# Side-chain swaps in an antibody Fv against the toxin HicA

The binder covers a surface of the bacterial toxin HicA made up of its N-terminus, a leucine-bearing helix, the adjoining strands and loops, and its C-terminal end. All structures and binding effects described here, however plausible, are computed predictions rather than measurements.

Target: MGKKEKILEQARRNPQGLSFDDFESLLLLCRWELKRQRGSHRFWYSPNKYRISIQPMKDGKAKAYQVKQFLETYDRENG

Starting Fv: VH: QVQLQQSGAELVRPGTSVKVSCKASGYTFTRYSMEWIKQRPGQGLEWIGVISPNDGGANYNEKFRVKATLTADKSSSTAYMQLSSLTSDDSAVYFCARGWLDYWGQGTLVTVSA VL: DIVMTQAAPSVPVTPGESVSISCRSSKSFVDPDGNALLFWFLQRPGQSPQVLIYRASDRYSGVPDRFSGSGSGTAFTLRISRVEAEDVGVYYCMQGLEDPYTFGSGTRLEIK

Here is the predicted structure of the unmutated complex.
């Protein structure tokens, strides 16, 4: 199981437990592009040009609802 | 001005290893994944794997999981692919390409000769 | 693995005319917006592949509008109108839906 599948499984099972660094690694491995940063907000675009805005929590975790937004978009595009 | 510059051609013996480099310029290295693709003479294209330059996390085509090892060095904006236990089947041109496959390196010819 | 099939190994064309190159996948693309993650590349002799089409029908920046992609589900087509000599090379389709990414076997465009 590669790193992409490992992080995807973790994101589906426990989105609130996912680190922000792992979340951004997942985005890269899914070929999303970081186009813009404004303050703590980082704007990522999917291969089909859907945009999400993400930012870390104080403890370095990803925000669960942003992980869920990514998963919804990923599932729509990849199936 | 995006450019992926690969290391030069390699002539190597069976059973040895080789490491191909891919130096990126003209964009922020950590904003895109890096892909590696194999092309044997007169043959089509095979995807080897992808690396996240941020943390070195990689996904491999299962056919290449033992053969290839992908690494990246953020400080030099360079991605690497090492091929191990070389056989004549590994003789090919190897490309690096940015995550959307929109920019490709020039290719590195690896020739495995007894 | 998803198998990508390009049934024609070569396609002859007269300069200035149009040609279509077909690609089929073993898995149906799920794309609710009609934007399948299906790519087309051209590899000219002695060169690296270059992307022409991404998302089945979107031309990459700088690609002439005489290249167009279409299709959905399992069947995709690259159409090249007003073929020029510089269009000679091998055309590959590729699925970007899941790892491992897989390419068709290629279709060579030949001037007759």
């Amino acid at each position: 199981m590669g790193k992409k599948e490992k992080i995807l499984e973790q994101a589906r099972r426990n989105p609130q437990g996912l680190s922000f660094d792992d979340f951004e690694s997942l985005l890269l491995l899914c070929r999303w592009e970081l186009k813009r940063q404004r303050g703590s907000h980082r704007f990522w675009y999917s291969p089909n040009k859907y945009r999400i805005s993400i930012q870390p929590m104080k403890d370095g975790k990803a925000k669960a609802y942003q992980v869920k937004q990514f998963l919804e978009t990923y599932d729509r595009e990849n199936g | 001005q995006v450019q992926l510059q690969q290391s030069g051609a390699e002539l190597v013996r069976p059973g040895t290893s080789v490491k191909v480099s891919c130096k990126a310029s003209g964009y922020t290295f950590t904003r895109y994944s890096m892909e590696w693709i194999k092309q044997r003479p007169g043959q089509g294209l095979e995807w080897i794997g992808v690396i996240s330059p941020n943390d070195g996390g990689a996904n491999y085509n299962e056919k290449f999981r033992v053969k290839a090892t992908l690494t990246a060095d953020k400080s030099s904006s360079t991605a690497y692919m090492q091929l191990s236990s070389l056989t004549s089947d590994d003789s090919a041109v190897y490309f690096c390409a940015r995550g959307w496959l929109d920019y490709w390196g020039q290719g590195t010819l690896v020739t495995v000769s007894a | 693995d998803i198998v990508m099939t390009q049934a024609a190994p070569s396609v002859p064309v007269t300069p200035g005319e149009s040609v279509s190159i077909s690609c089929r996948s073993s898995k149906s693309f799920v794309d609710p917006d009609g934007n399948a993650l299906l790519f087309w590349f051209l590899q000219r002799p002695g060169q690296s592949p270059q992307v022409l089409i991404y998302r089945a029908s979107d031309r990459y920046s700088g690609v002439p509008d005489r290249f167009s992609g279409s299709g959905s589900g399992t069947a995709f087509t690259l159409r090249i109108s007003r073929v020029e000599a510089e269009d000679v090379g091998v055309y590959y389709c590729m699925q970007g839906l899941e790892d491992p990414y897989t390419f068709g076997s290629g279709t060579r465009l030949e001037i007759k």

Binder residues carry H: or L: for the heavy or light chain, and target residues have no prefix. Numbering is sequential along each chain.

In the starting model, Arg31 forms salt bridges with H:Glu35 and L:Asp99 and also meets H:Val50, H:Trp100 and L:Tyr101. CDR-H2 covers Leu28, Leu29 and the N-terminus, CDR-H1 reaches Glu33 and Leu34, and CDR-L1 touches Asn48, Tyr50 and Arg76. Each mutant is made from, and compared with, the best design so far, called the parent.

## H:p.Ser52Ala

H:Ser52 in CDR-H2 rests against Leu28 and Leu29. When alanine is introduced, predicted binding improves, and the mutant becomes the parent. Alanine touches the same leucines, which probably suit a methyl group better than a hydroxyl that is costly to bury.

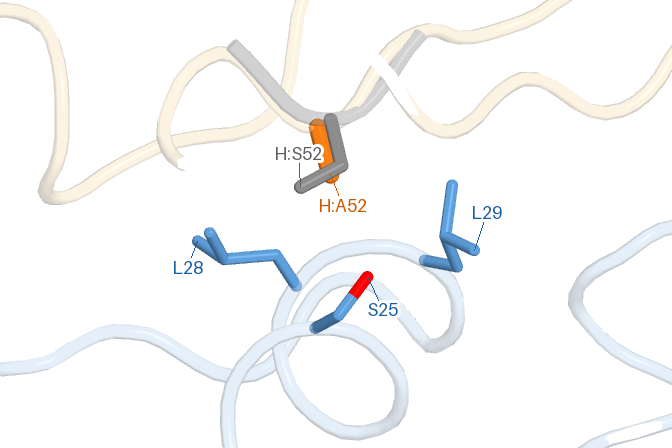
H:p.Ser52Ala beside Ser25, Leu28 and Leu29, with the old side chain gray, the new one orange and target residues blue. Here and below, any dashes link polar atoms that lie close in one sampled model; only those that persist from model to model count as bonds in the text.

## H:p.Ser33Val and H:p.Pro53Lys

H:Ser33 in CDR-H1 grazes Leu28 and Arg31, and H:Pro53 in CDR-H2 grazes Leu28. The valine and lysine mutant is predicted to bind more weakly than the parent. Valine packs against Leu28 and Arg31, while lysine finds no lasting partner. Losing proline may loosen the loop, but either swap could be responsible.

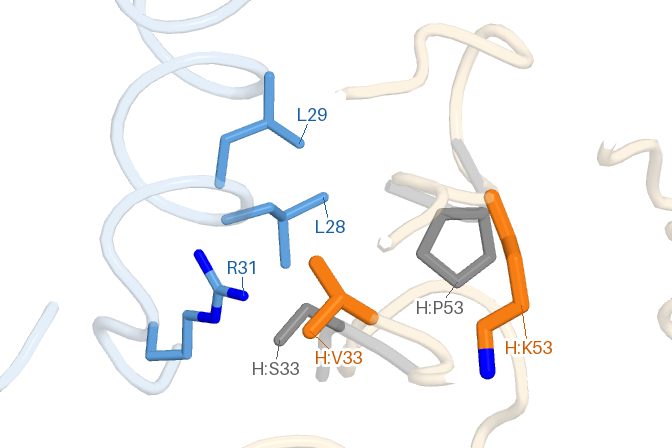
H:p.Ser33Val and H:p.Pro53Lys with Leu28, Leu29 and Arg31.

## H:p.Arg31Trp and L:p.Arg55Thr

H:Arg31 in CDR-H1 touches Leu34 and hydrogen-bonds to the Lys35 backbone. L:Arg55 in CDR-L2 lies against Asn48 and Lys49 and bonds to the Asn48 backbone. They become tryptophan and threonine, and the computed outcome is a large decline. Tryptophan spreads over Leu34, Lys35 and Arg36, but threonine hardly reaches Pro47 and Asn48. The lost hold on that loop may contribute.

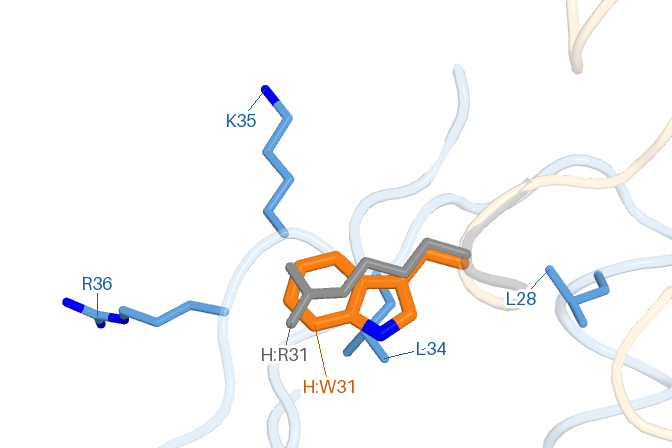
H:p.Arg31Trp with Leu34, Lys35 and Arg36.

## H:p.Arg31His and H:p.Asn54His

Histidines replace H:Arg31, beside Leu34 and Lys35, and H:Asn54, which rests on Leu28. This mutant is expected to bind more loosely than the parent. H:His31 bonds to the Leu34 backbone, and H:His54 meets Ser25 and Leu28. The Lys35 bond disappears, as do some light-chain contacts with Pro47, Asn48 and Lys49, and these losses may outweigh the gains.

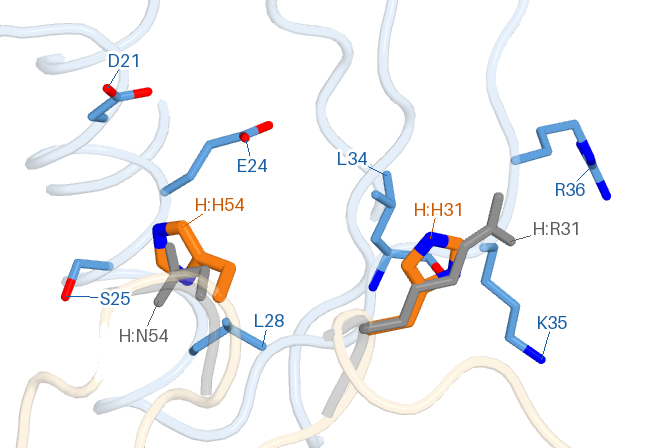
H:p.Arg31His and H:p.Asn54His with Ser25, Leu28, Leu34 and Lys35.

## L:p.Asp31Glu

L:Asp31 in CDR-L1 hydrogen-bonds to Asn48. Carrying glutamate instead, the binder is essentially unchanged in predicted binding, and the parent stays. The longer acid makes no stable contact, and L:Tyr54 loses its bond to Lys49, suggesting that neither hydrogen bond matters much.

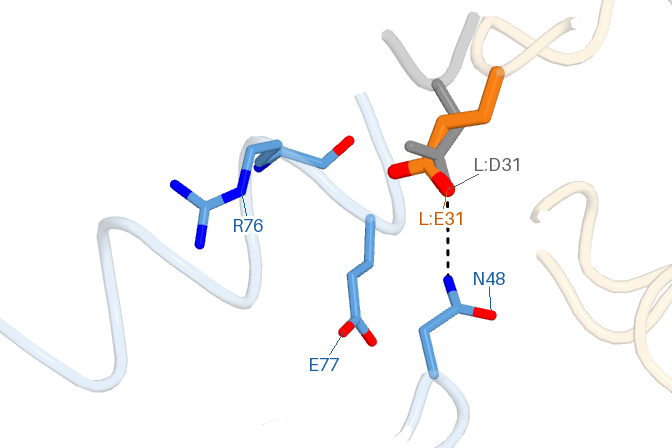
L:p.Asp31Glu with Asn48, Arg76 and Glu77.

## H:p.Val50Thr and H:p.Ile51Thr

In CDR-H2, H:Val50 lies against Arg31 and H:Ile51 brushes Leu29. When both become threonine, modelled binding declines sharply. H:Thr50 touches Leu29 and bonds to Arg31, H:Thr51 stays marginal, and L:Asn35 loses its bond to Asn48. The contacts do not readily explain so large a drop; polar groups may unsettle the loop's hydrophobic base.

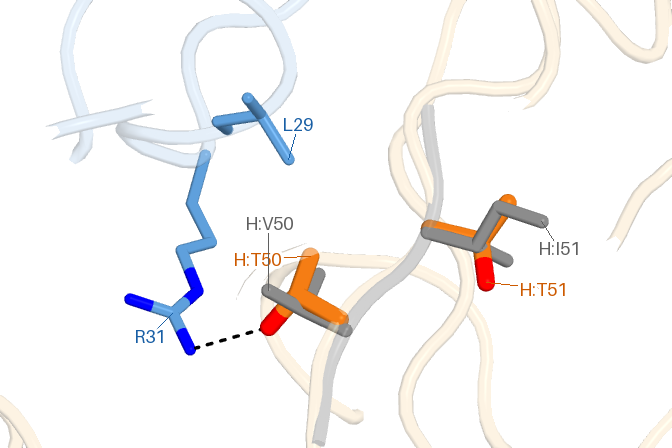
H:p.Val50Thr and H:p.Ile51Thr with Leu29 and Arg31.

## L:p.Arg55Ser and L:p.Asp99Arg

L:Arg55 contacts Asn48 and Lys49, while L:Asp99 in CDR-L3 forms salt bridges with Lys4 and Arg31, close to Glu5. The serine and arginine mutant is a far weaker predicted binder than the parent, with no reliable placement on the target. Arginine would plausibly repel Lys4 and Arg31, although the serine may share the blame.

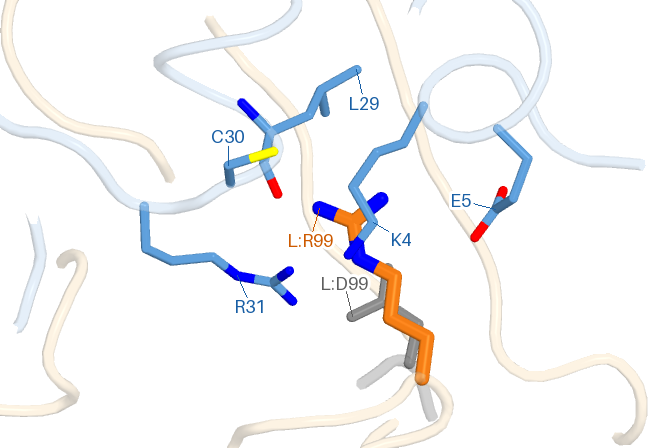
L:p.Asp99Arg laid onto the parent's pose, with Lys4, Glu5 and Arg31.

## H:p.Gly57Met and L:p.Asp99Leu

H:Gly57 in CDR-H2, just within reach of Lys3 and Leu29, becomes methionine, and the salt-bridging L:Asp99 becomes leucine. The predicted outcome is a steep decline, and the binding geometry is uncertain. Leucine cannot pair with Lys4 or Arg31, which offers a likely reason, but its effect is not separated from that of methionine.

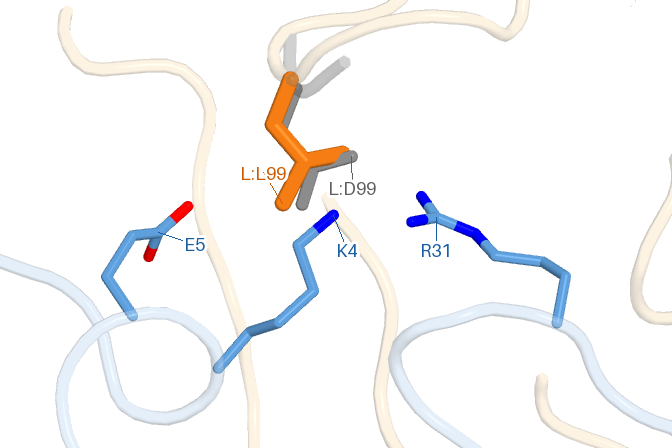
L:p.Asp99Leu laid onto the parent's pose, with Lys4, Glu5 and Arg31.

## H:p.Ser33Tyr and H:p.Gly99Glu

H:Ser33 lightly touches Leu28 and Arg31, and H:Gly99 in CDR-H3 skims Arg31. With tyrosine and glutamate here, binding is expected to be much looser than the parent's. The Fv docks differently, with tyrosine against Glu33, Lys35, Tyr45 and Lys49, and glutamate bonded to Tyr45. The original arrangement probably lacks room near Arg31 for one or both side chains.

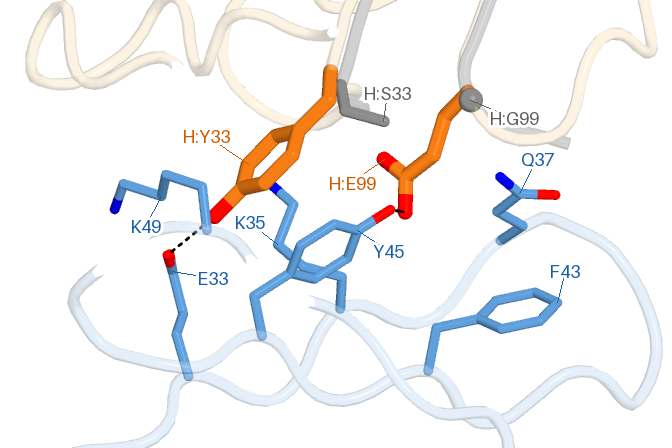
H:p.Ser33Tyr and H:p.Gly99Glu near Glu33, Lys35, Tyr45 and Lys49, with the parent laid onto the new pose.

## H:p.Ala52Met

H:Ala52 sits against Leu28 and Leu29. Carrying methionine there, the binder is severely impaired in predicted binding, and no dependable complex emerges. Given alanine's advantage over serine, the site appears to favor a nonpolar group only if it is small.

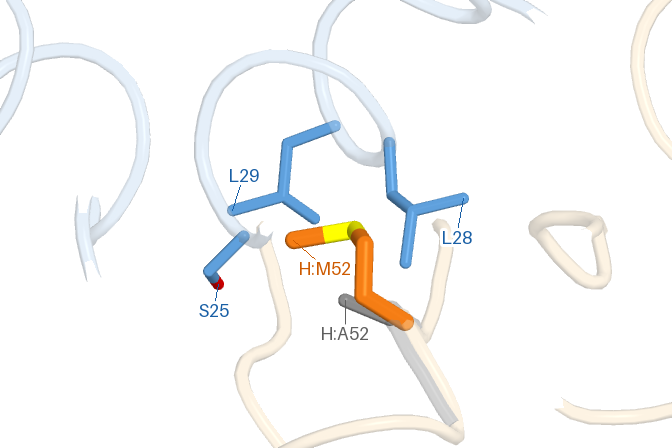
H:p.Ala52Met laid onto the parent's pose, with Ser25, Leu28 and Leu29.

## L:p.Asp99Tyr

L:Asp99 pairs with Lys4 and Arg31. When tyrosine alone is introduced, computed binding falls steeply and the Fv has no well-defined position. Replacing this aspartate can therefore be damaging by itself. Arginine, leucine and tyrosine all remove its negative charge, pointing to the salt bridges as an anchor.

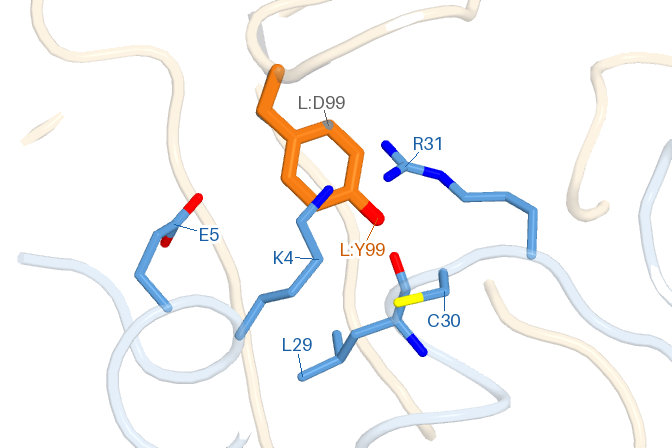
L:p.Asp99Tyr laid onto the parent's pose, with Lys4, Glu5 and Arg31.

## H:p.Tyr32Asn and H:p.Asn59Gln

H:Tyr32 in CDR-H1 hydrogen-bonds to Glu33, while H:Asn59 in CDR-H2 bonds to Glu5 and the backbone of Lys3 and Lys4. The asparagine and glutamine mutant is about level with the parent in predicted binding and is not kept. Glutamine preserves the N-terminal bonds, and asparagine touches Glu33 without bonding. The tyrosine's bond seems dispensable, unless backbone bonds gained elsewhere compensate.

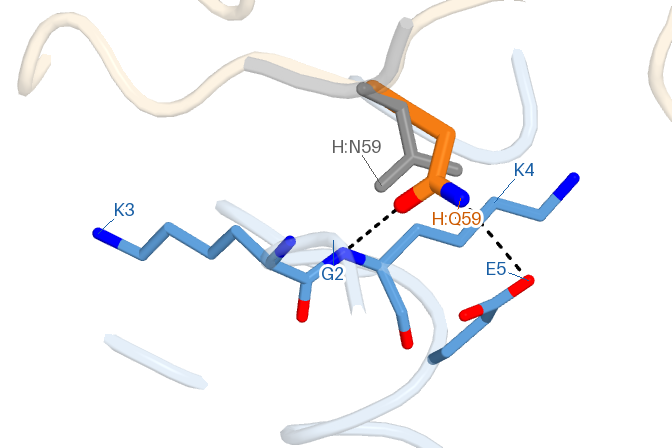
H:p.Asn59Gln with Gly2, Lys3, Lys4 and Glu5.

## H:p.Tyr32Arg

H:Tyr32, packed against and bonded to Glu33, is changed to arginine. The predicted outcome is an improvement, and this mutant becomes the parent. Arginine forms a salt bridge with Glu33; elsewhere, H:Arg31 gains a backbone bond with Leu34 and L:Leu37 leaves Pro47. Charge pairing probably supplies what neutral tyrosine and asparagine cannot.

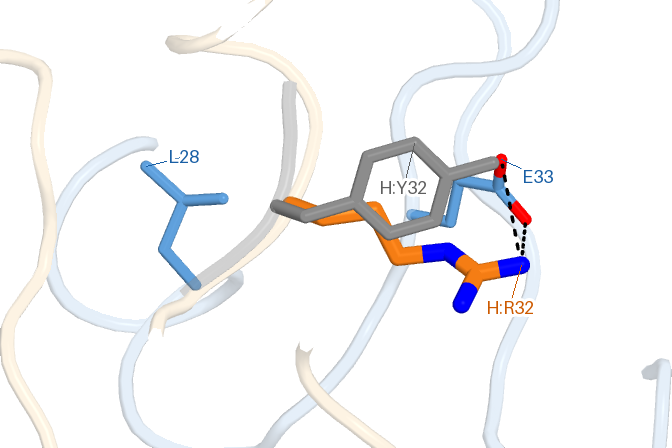
H:p.Tyr32Arg with Leu28 and Glu33.

## H:p.Gly57Ser and L:p.Asp33Glu

H:Gly57 grazes Lys3 and Leu29, while L:Asp33 in CDR-L1 bonds to Tyr50 and forms a salt bridge with Arg76. With serine and glutamate, binding is expected to be tighter, and both swaps enter the parent. Serine rests on Lys3, glutamate keeps the Tyr50 bond and lies along Arg76, and H:Asn54 gains a bond to Ser25. The Arg76 salt bridge is lost, as is that between H:Asp55 and Lys3. Closer packing may compensate, but neither swap can be credited alone.

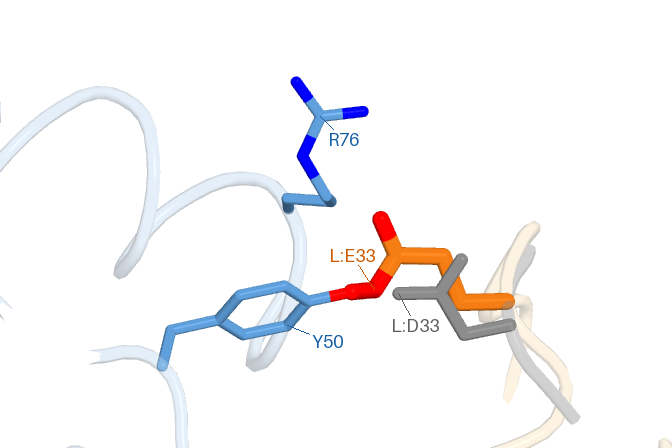
L:p.Asp33Glu with Tyr50 and Arg76.

## L:p.Tyr101Glu

L:Tyr101 in CDR-L3 flanks Arg31 and hydrogen-bonds to it. Carrying glutamate, the binder is about unchanged in modelled binding, so the parent stays. Glutamate forms a salt bridge with Arg31, and L:Asp58 with Lys49, while L:Leu97 loses its bond to Asn78. Charge pairing may simply offset the lost ring packing.

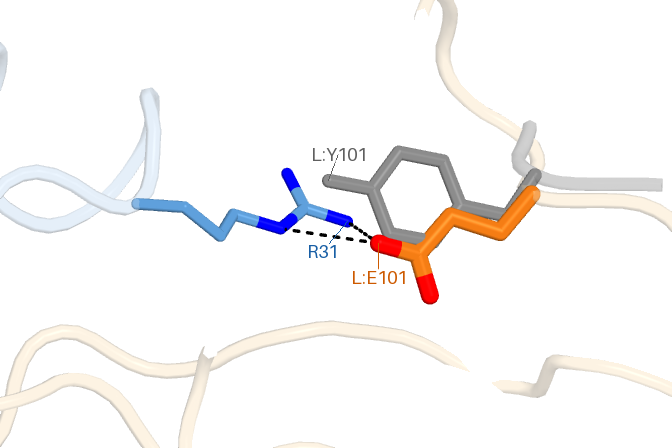
L:p.Tyr101Glu with Arg31.

## H:p.Val50Pro

H:Val50 rests against Arg31. When proline is introduced, predicted binding declines. Proline touches both Leu29 and Arg31, and other contacts appear, though the L:Leu97 bond to Asn78 is lost. The contacts give no clear explanation; proline may strain the strand leading into CDR-H2.

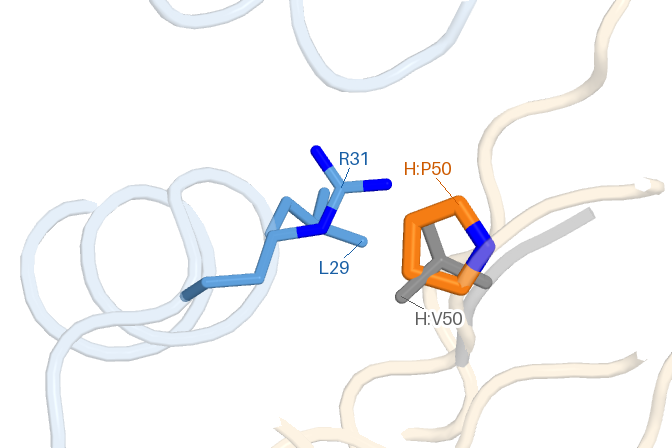
H:p.Val50Pro with Leu29 and Arg31.

## L:p.Pro32Asn

L:Pro32 in CDR-L1 makes only glancing contact with Arg76 in the parent. The asparagine mutant is predicted to bind about equally well and is not retained. Asparagine packs against Arg76 and bonds to its backbone, a gain perhaps cancelled by greater loop flexibility.

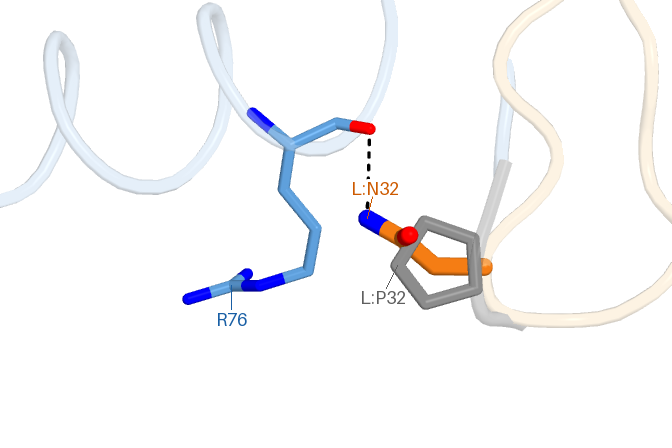
L:p.Pro32Asn with Arg76.

## H:p.Asp55Tyr and L:p.Tyr101Trp

H:Asp55 in CDR-H2 bonds to Ser25 near the like-charged Asp22, and L:Tyr101 bonds to Arg31. They become tyrosine and tryptophan, and the computed outcome is no clear change, leaving the parent in place. H:Tyr55 meets Asp21 and bonds to Glu24, while tryptophan lies against Arg31 without bonding. New packing and reduced repulsion may balance the lost bonds to Ser25 and Arg31.

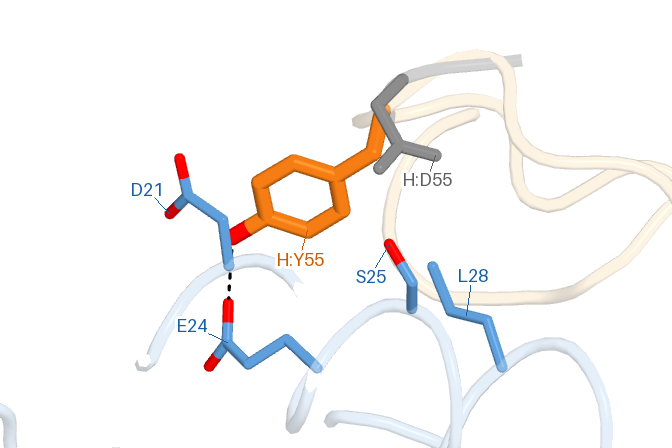
H:p.Asp55Tyr with Asp21, Glu24, Ser25 and Leu28.

## H:p.Tyr32Arg, H:p.Ser52Ala, H:p.Gly57Ser and L:p.Asp33Glu together

The best design overall combines these swaps. It is predicted to bind far better than the starting Fv, and its interface is modelled with confidence.

Final Fv: VH: QVQLQQSGAELVRPGTSVKVSCKASGYTFTRRSMEWIKQRPGQGLEWIGVIAPNDGSANYNEKFRVKATLTADKSSSTAYMQLSSLTSDDSAVYFCARGWLDYWGQGTLVTVSA VL: DIVMTQAAPSVPVTPGESVSISCRSSKSFVDPEGNALLFWFLQRPGQSPQVLIYRASDRYSGVPDRFSGSGSGTAFTLRISRVEAEDVGVYYCMQGLEDPYTFGSGTRLEIK

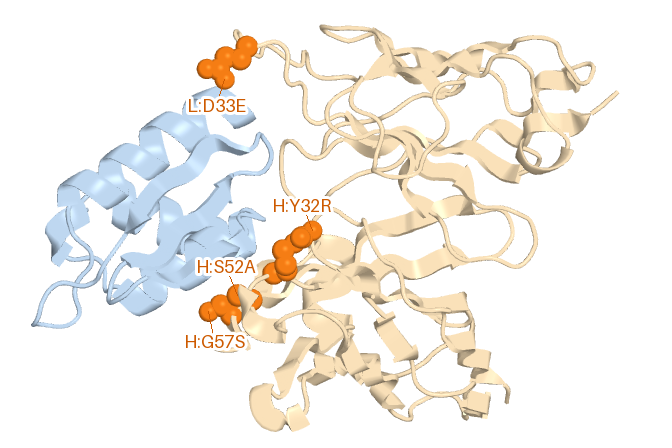
The whole final complex, with the target pale blue, the binder pale orange and side chains that differ from the start as orange spheres.

## What HicA asks of a binder

The predictions favor an interface built around Arg31, with an acid at L:99 bridging it and Lys4. H:Glu35 and H:Trp100 also hold Arg31, although neither is tested. L:101 is more permissive, accepting glutamate or, in a paired swap, tryptophan.

Around this center, the models favor a small nonpolar residue at H:52 against Leu28 and Leu29, and a positive side chain at H:32 opposite Glu33. Serine at H:57 by Lys3 and glutamate at L:33 by Tyr50 and Arg76 are favored as a pair. Either amide at H:59 maintains the N-terminal hydrogen bonds.

The clearest things to avoid are loss of the acid at L:99, bulk at H:52 and proline at H:50. Paired swaps also caution against enlarging H:33 and H:99, making H:50 and H:51 polar, or replacing the arginines at H:31 and L:55. Added contacts alone are a poor guide on this surface, where the predictions favor matched charges and side chains that fit the available space.